# Nanobody replacements at the surface of a death-on-curing family toxin

The starting design is a 113-residue nanobody (VHH) that sits against a largely helical surface of its target, a death-on-curing family toxin from a type II toxin-antitoxin system of uncultured Fretibacterium sp.

Starting design: QVQLVESGGGLVQPGRSLRLSCAASGYIKGRFVMAWYRQAPGKQRELVASITSRGSTDYADSVKGRFTISRDNGKNTVYLQMNSLKPEDTAVYYCNVNFPFYWGQGTQVTVSS

Target: MSSQGIEWLDEEAILDAVLLLQEQYAGDPIGIINLNPIGYVANLAAVSHYYGSDILALAAVIGRSIIQGHPLQDGNKRLGILLMTLFLSENGLRLQASEKEIAETALSLARGTLDFNGLRSWLEAHTCREKIFSEEEG

Here is the predicted structure of the unmutated complex.
Amino acid sequence: MSSQGIEWLDEEAILDAVLLLQEQYAGDPIGIINLNPIGYVANLAAVSHYYGSDILALAAVIGRSIIQGHPLQDGNKRLGILLMTLFLSENGLRLQASEKEIAETALSLARGTLDFNGLRSWLEAHTCREKIFSEEEG
Amino acid sequence: QVQLVESGGGLVQPGRSLRLSCAASGYIKGRFVMAWYRQAPGKQRELVASITSRGSTDYADSVKGRFTISRDNGKNTVYLQMNSLKPEDTAVYYCNVNFPFYWGQGTQVTVSS
């Protein structure tokens, strides 16, 4: 599975995240209105050479693609953060920021006042390495 | 609507053990990270332990060697085995799915002689 050293989000993981958000929207449907950002993230491995093995850059691509690509009628900021944090965690990193800082960053990204390089830099400053189990995997 | 329900808290003497459980209702697949956080009076909420879908774990330094997080992938349930409890472990313990999103109501753990 980790022959390239990167654990990717596939379409199932992305749709599971959408369903998780749906559980929070009491009575309101989450509508997928544009599949293109979802398809792009699901196939990120195929274009990953543009980013090398830079996990933080890839996480930034995921978050930006979802938040600015607007695949959902509502909940795009939450979906982008959810997928970004899931990708980081599956790859041995943990987001280390307050809930307020995360919300402000997502809003800046949605408004276009934070660009890709800014998001990657923010992640570098607010991510730490998980350890213990994944380093002992043979 | 995702709901997280913690159980297993209580009052115990130092050196004793407790096992916390958190059952999630609603849609949660085993791919998501599950975790325990705690908050002592007057302090910020802190990560205690987390576990990914692949079983990768992370622990706060203050609990390493004493606490063990585990999950039952088939039951959407995460556990925290807390051994050798100390007064400084006194806190409300919160179940979490994929910080910062989904939180339980918390269960009180009090370690006092």

All structures and binding effects described here are computed, not measured. Numbering is sequential along each chain and follows no antibody scheme.

The binder's CDR3 supplies a hydrophobic patch: F99 and P100 lie against target E99 and I102, F101 against target R78, I81 and L82, and Y102 against target L20 and Q24. In CDR1, F32 meets target L20 and L86, and K29 pairs with target D16. In CDR2, R54 and D58 form salt bridges with target E7 and R94, respectively. Each variant is built on the best design so far, called the working design, and succeeds it only if predicted to bind better.

## 1. F32H+F99E

Modeling suggests that F32H+F99E greatly loosens binding relative to the starting design. No reliable pose emerges. Both replacements make hydrophobic contact residues more polar, and the new glutamate may be repelled by target E99, but their effects cannot be separated.

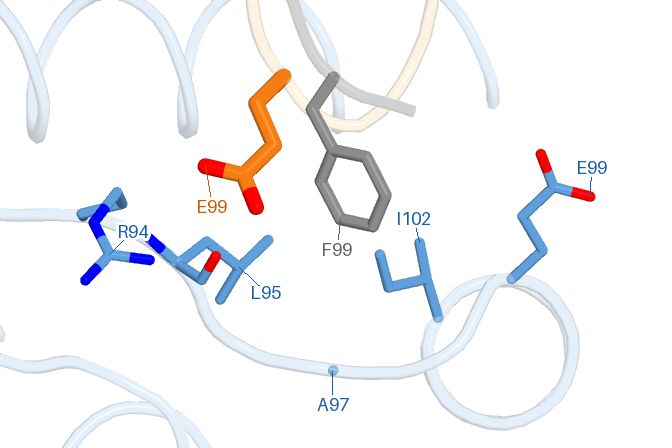
Binder F99E near target E99 and I102, with the old side chain in gray, the new one in orange and target residues in blue. The close-ups each come from a single predicted structure, whose polar contacts are dashed; the text goes by what most predictions agree on, which may be fewer bonds.

## 2. S50P+P100D

When S50P+P100D is introduced, predicted binding is much weaker. The binder cannot be placed with confidence. Aspartate would bring a negative charge to where P100 meets target E99 and I102, while proline may distort the backbone at S50, which only grazes target E130.

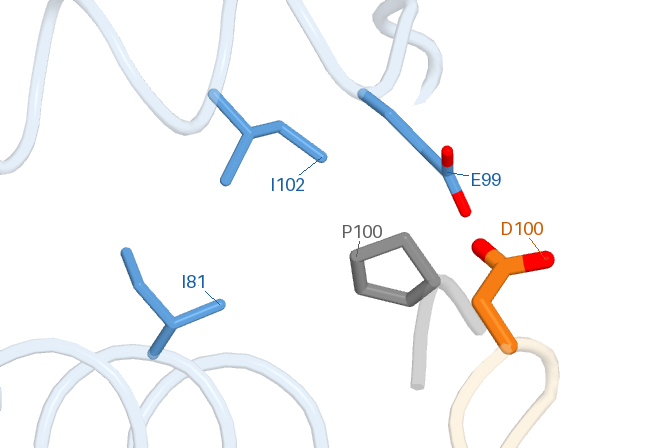
Binder P100D beside target I81, E99 and I102.

## 3. N98W

The computed outcome of N98W is negative for binding. Binder N98 rests against target L82 and hydrogen-bonds to target T85. Tryptophan may be too bulky for this space, although there is no dependable pose to confirm it.

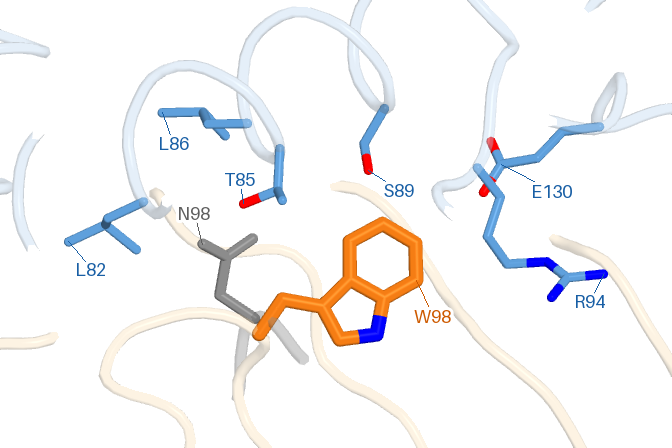
Binder N98W, laid onto the earlier design's pose, with target L82, T85 and L86.

## 4. R54G+S56T+F99K

The R54G+S56T+F99K variant's predicted affinity sinks far below that of the working design. Its placement is uncertain. Glycine cannot keep the salt bridge to target E7, and lysine removes the aromatic ring beside target I102. Either loss could matter, and the chance to pair lysine with target E99 does not appear to rescue the combination.

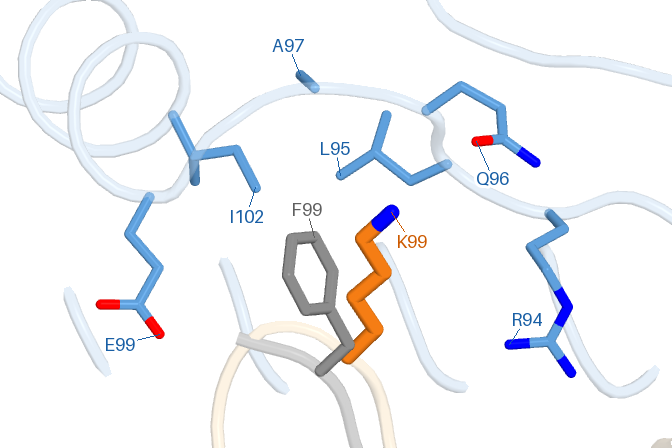
Binder F99K with target A97, E99 and I102.

## 5. F99I

Modeling suggests that F99I alone greatly loosens binding. Again, no trustworthy pose results. Because isoleucine is also hydrophobic, the site beside target E99 and I102 seems to need the size or flat shape of phenylalanine as well as its nonpolar character.

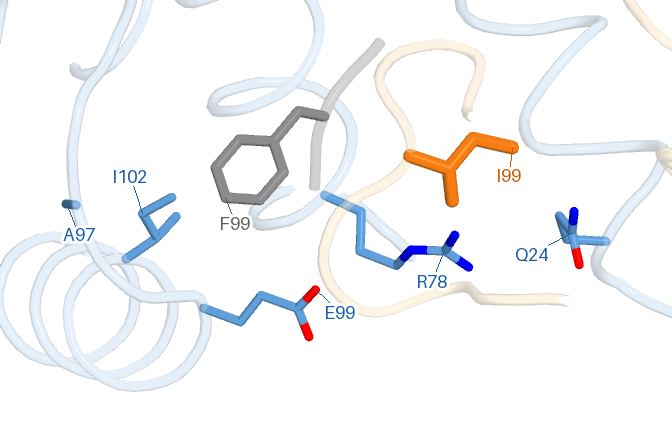
Binder F99I, superposed on the earlier design's pose, near target A97, E99 and I102.

## 6. N98A

With N98A introduced, predicted binding improves, and this variant becomes the working design. Alanine gives up the hydrogen bond to target T85 and only brushes target L20 and L82. Elsewhere, binder F101 gains contact with target L21, and the backbone of binder V2 hydrogen-bonds to target E23. Taken with N98W, this suggests that a small side chain lets its neighbors settle against the target.

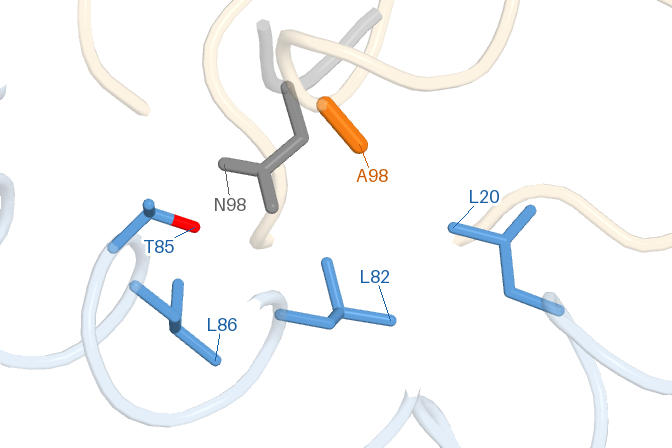
Binder N98A among target L20, L82, T85 and L86.

## 7. D58N+A98N

Against the working design, D58N+A98N is computed to be unfavorable for binding. Binder N58 stays against target E130 but lacks the salt bridge to target R94. The restored N98 meets target L82, while binder V2 loses its hold on target E23. Undoing the helpful alanine could account for the decline, so D58N cannot be judged separately here.

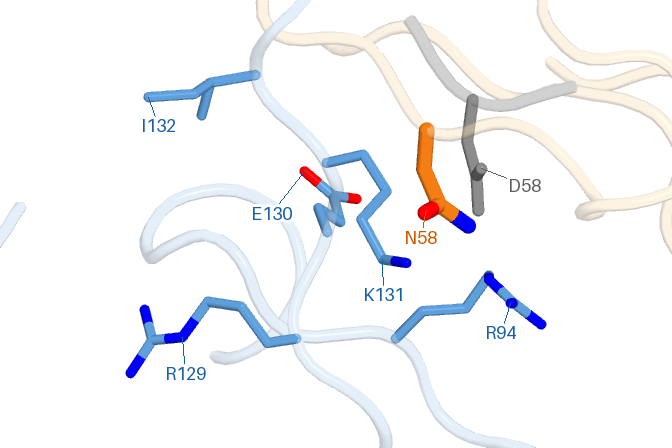
Binder D58N with target R94, E130 and K131.

## 8. S50N+S56Q+Y102L

The S50N+S56Q+Y102L variant's predicted affinity rises above that of the working design, and all three replacements carry forward. Binder L102 keeps the tyrosine's contacts with target L20 and Q24, though not its hydrogen bond to the target backbone, and binder A98 now rests against target L20. Binder N50 and Q56 make only glancing contacts around target E130. Leucine appears sufficient for its site, but no single replacement can be credited.

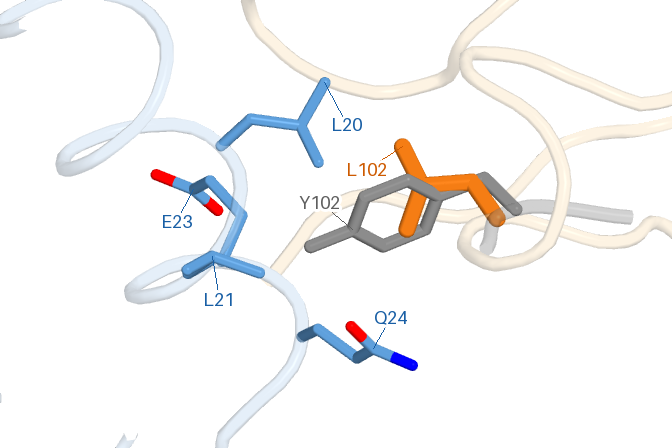
Binder Y102L beside target L20 and Q24.

## 9. K29Y+R31I

The modeled complex suggests that K29Y+R31I loosens binding. Both original side chains form salt bridges with target D16. Their replacements still touch that residue, and the tyrosine also reaches target L19, but neither is charged. This acidic patch probably prefers at least one positive partner.

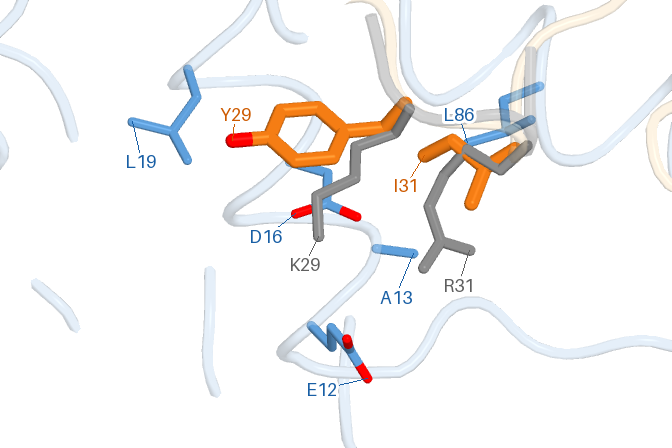
Binder K29Y+R31I near target A13, D16 and L19.

## 10. F99N+F101L

When F99N+F101L enters the working design, predicted binding is greatly weakened. The pose shifts, and binder N99 makes a backbone hydrogen bond to target T85 without the former packing against target E99 and I102. Binder L101 retains target L21 and L82 but loses target Q24, R78 and I81. Its new contacts with target L20 and Y25 apparently cannot make up for the missing aromatic rings.

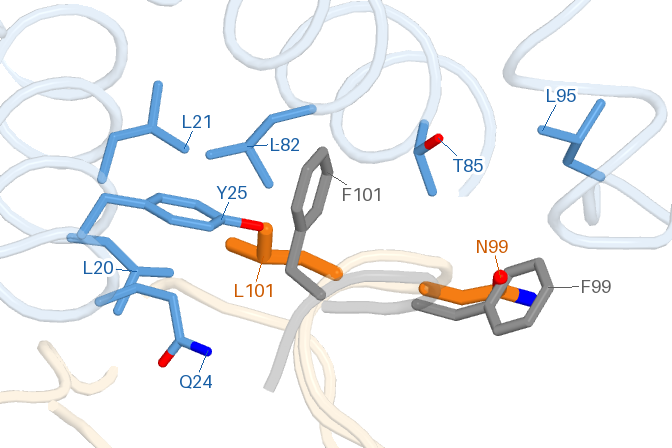
Binder F99N+F101L with target L20, L21, Y25, L82 and T85.

## 11. K29I+T52Y

The computed outcome of K29I+T52Y is strongly negative for binding. Isoleucine loses the salt bridge to target D16 and finds no lasting contact, while tyrosine presses against target S89, which threonine only skimmed. The binder shifts, perhaps because of the lost charge, the added bulk or both.

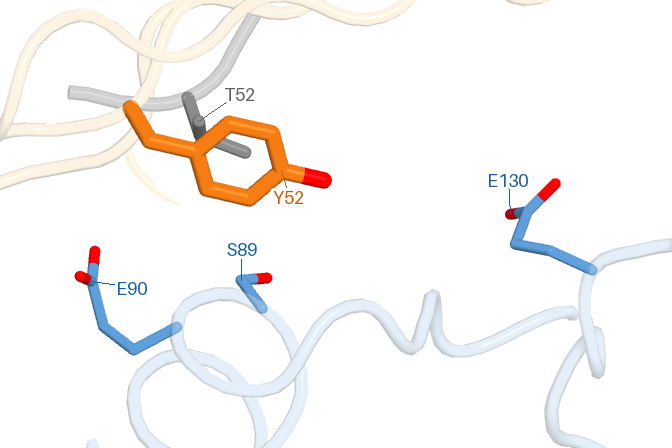
Binder T52Y near target S89, E90 and E130.

## 12. Y27N

The Y27N variant's predicted affinity stays about level with that of the working design, which is retained. Binder Y27 only grazes target E23, whereas asparagine lies against target L19. Elsewhere, binder Q56 gains contact with target I132, binder K29 loses its salt bridge, and binder D58 sits near the like charge of target E130. The aromatic ring seems dispensable.

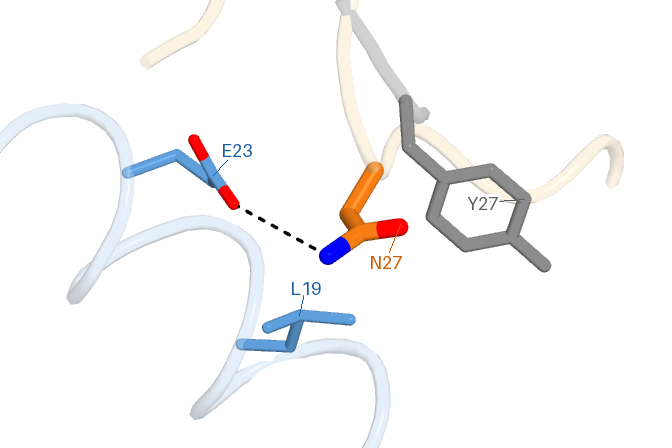
Binder Y27N beside target L19 and E23.

## 13. Y27N+D58N

The modeled complex suggests that Y27N+D58N tightens binding, and both replacements carry forward. Binder N58 trades the salt bridge with target R94 for packing and a hydrogen bond with target E130, while binder N27 remains peripheral. Hydrogen bonds also appear from the binder's F99 backbone to target T85 and from binder W103 to target E99.

Since Y27N alone is about neutral, D58N is the likely source of the gain in this background, plausibly because a neutral amide avoids repulsion from target E130. The decline in variant 7 may then reflect the accompanying A98N.

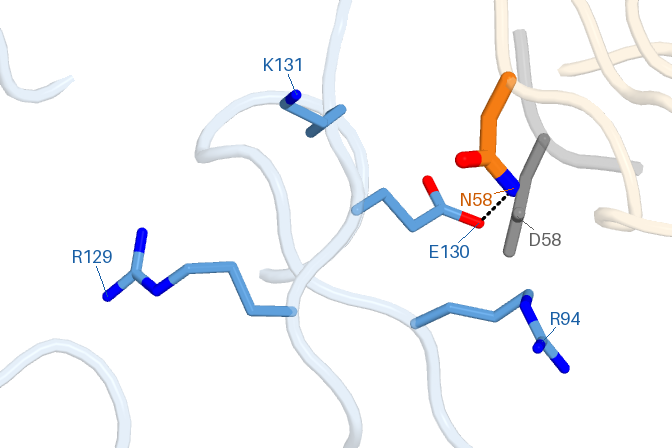
Binder D58N with target R94, R129 and E130.

## 14. V33A+F101Y

When V33A+F101Y is introduced, predicted binding weakens. Binder Y101 adds a hydrogen bond to the backbone of target R78 but loses contact with target L21. Alanine drops a faint contact with target S89, and binder N58 no longer hydrogen-bonds to target E130. A hydroxyl may be costly in the largely nonpolar site of binder F101, though V33A could also contribute.

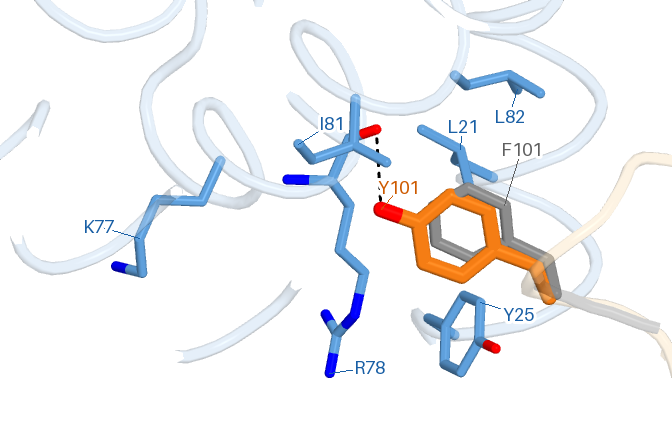
Binder F101Y among target L21, Y25, R78, I81 and L82.

## 15. K29I+N50S+Q56S

K29I+N50S+Q56S is computed to be highly unfavorable for binding. Binder S50 preserves the hydrogen bond to target E130, but I29 and S56 let go of target D16 and I132, respectively. Binder R31 also withdraws from target A13 and L86. These losses seem to outweigh new contacts with target S89 and E90. K29I also occurs in variant 11, but neither variant isolates it.

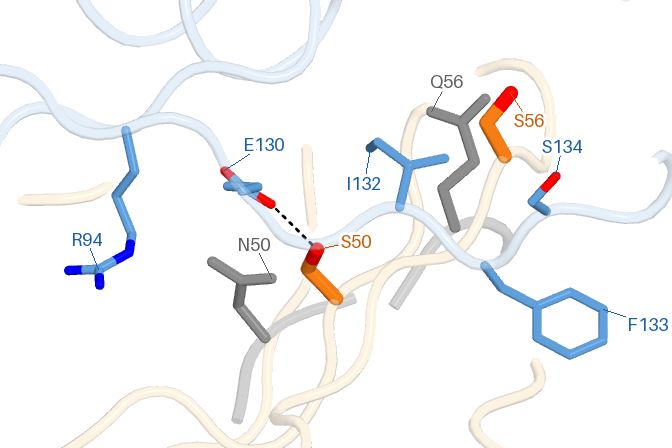
Binder N50S+Q56S near target R94, E130 and I132.

## 16. G26P+I28D+F101Y

The G26P+I28D+F101Y variant's predicted affinity falls far below that of the working design. No reliable pose is available to explain this. Binder G26 and I28 have little or no contact with the target, so proline and aspartate may act by disturbing the shape of CDR1, adding to any cost of F101Y.

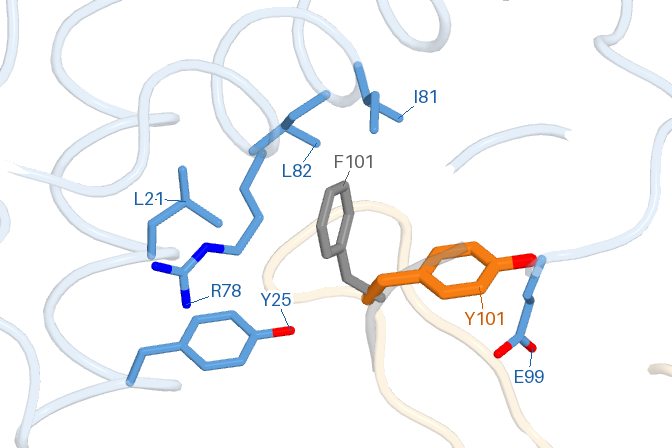
Binder F101Y, overlaid on the earlier design's pose, with target L21, Y25, R78 and L82.

## 17. R31Y+V33R+G55R

The modeled complex suggests that R31Y+V33R+G55R greatly loosens binding. Binder Y31 hydrogen-bonds to target E12 but forfeits the salt bridges with target E12 and D16. Binder R33 pairs with target E130 while approaching the positive target R94, and binder N58 loses its hydrogen bond. Binder R55 finds no stable partner. Lost charge pairing and new repulsion are both plausible causes.

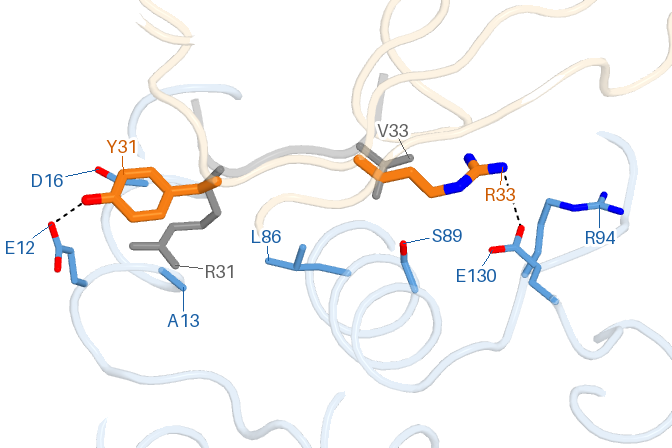
Binder R31Y+V33R with target E12, D16, R94 and E130.

## The resulting design and what the target favors

The best design is variant 13, which carries Y27N+S50N+S56Q+D58N+N98A+Y102L and is predicted to bind far better than the starting design. Its interface is modeled with confidence.

Final design: QVQLVESGGGLVQPGRSLRLSCAASGNIKGRFVMAWYRQAPGKQRELVANITSRGQTNYADSVKGRFTISRDNGKNTVYLQMNSLKPEDTAVYYCNVAFPFLWGQGTQVTVSS

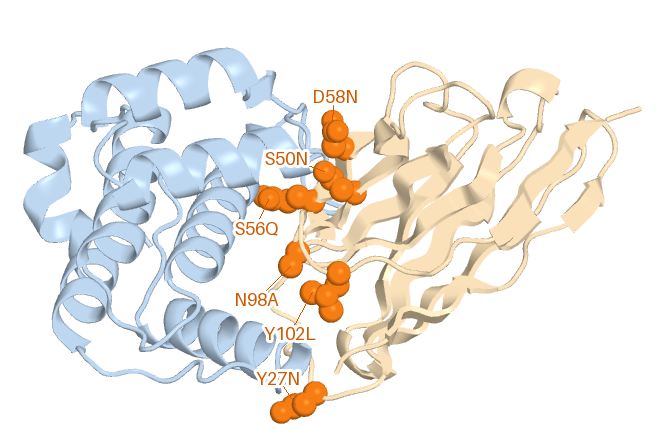
The whole final complex, with the target in pale blue, the binder in pale orange and side chains that differ from the start as orange spheres.

The predictions favor a hydrophobic CDR3 fitted closely to the target's helices. Binder F99 and P100 cover target I102, and binder F101 sits among target L21, Y25, R78, I81 and L82. Single replacements support phenylalanine at binder position 99 and a small residue at 98. Leucine serves at binder position 102, sharing target L20 with binder F32.

Around this core, the predictions favor positive side chains in CDR1, with binder R31 facing target E12 and D16 and binder K29 alongside. In CDR2 they favor a neutral amide at position 58, next to target E130. Binder N50, Q56 and R54, which meet target E130, I132 and E7, respectively, have support only from combined replacements.

The predictions argue most directly against replacing binder F99 or adding bulk at binder position 98. With less certainty, they disfavor an acid at binder position 100, leucine or tyrosine at 101, proline at 26 or 50, loss of CDR1's positive charges, and a new positive charge beside target R94.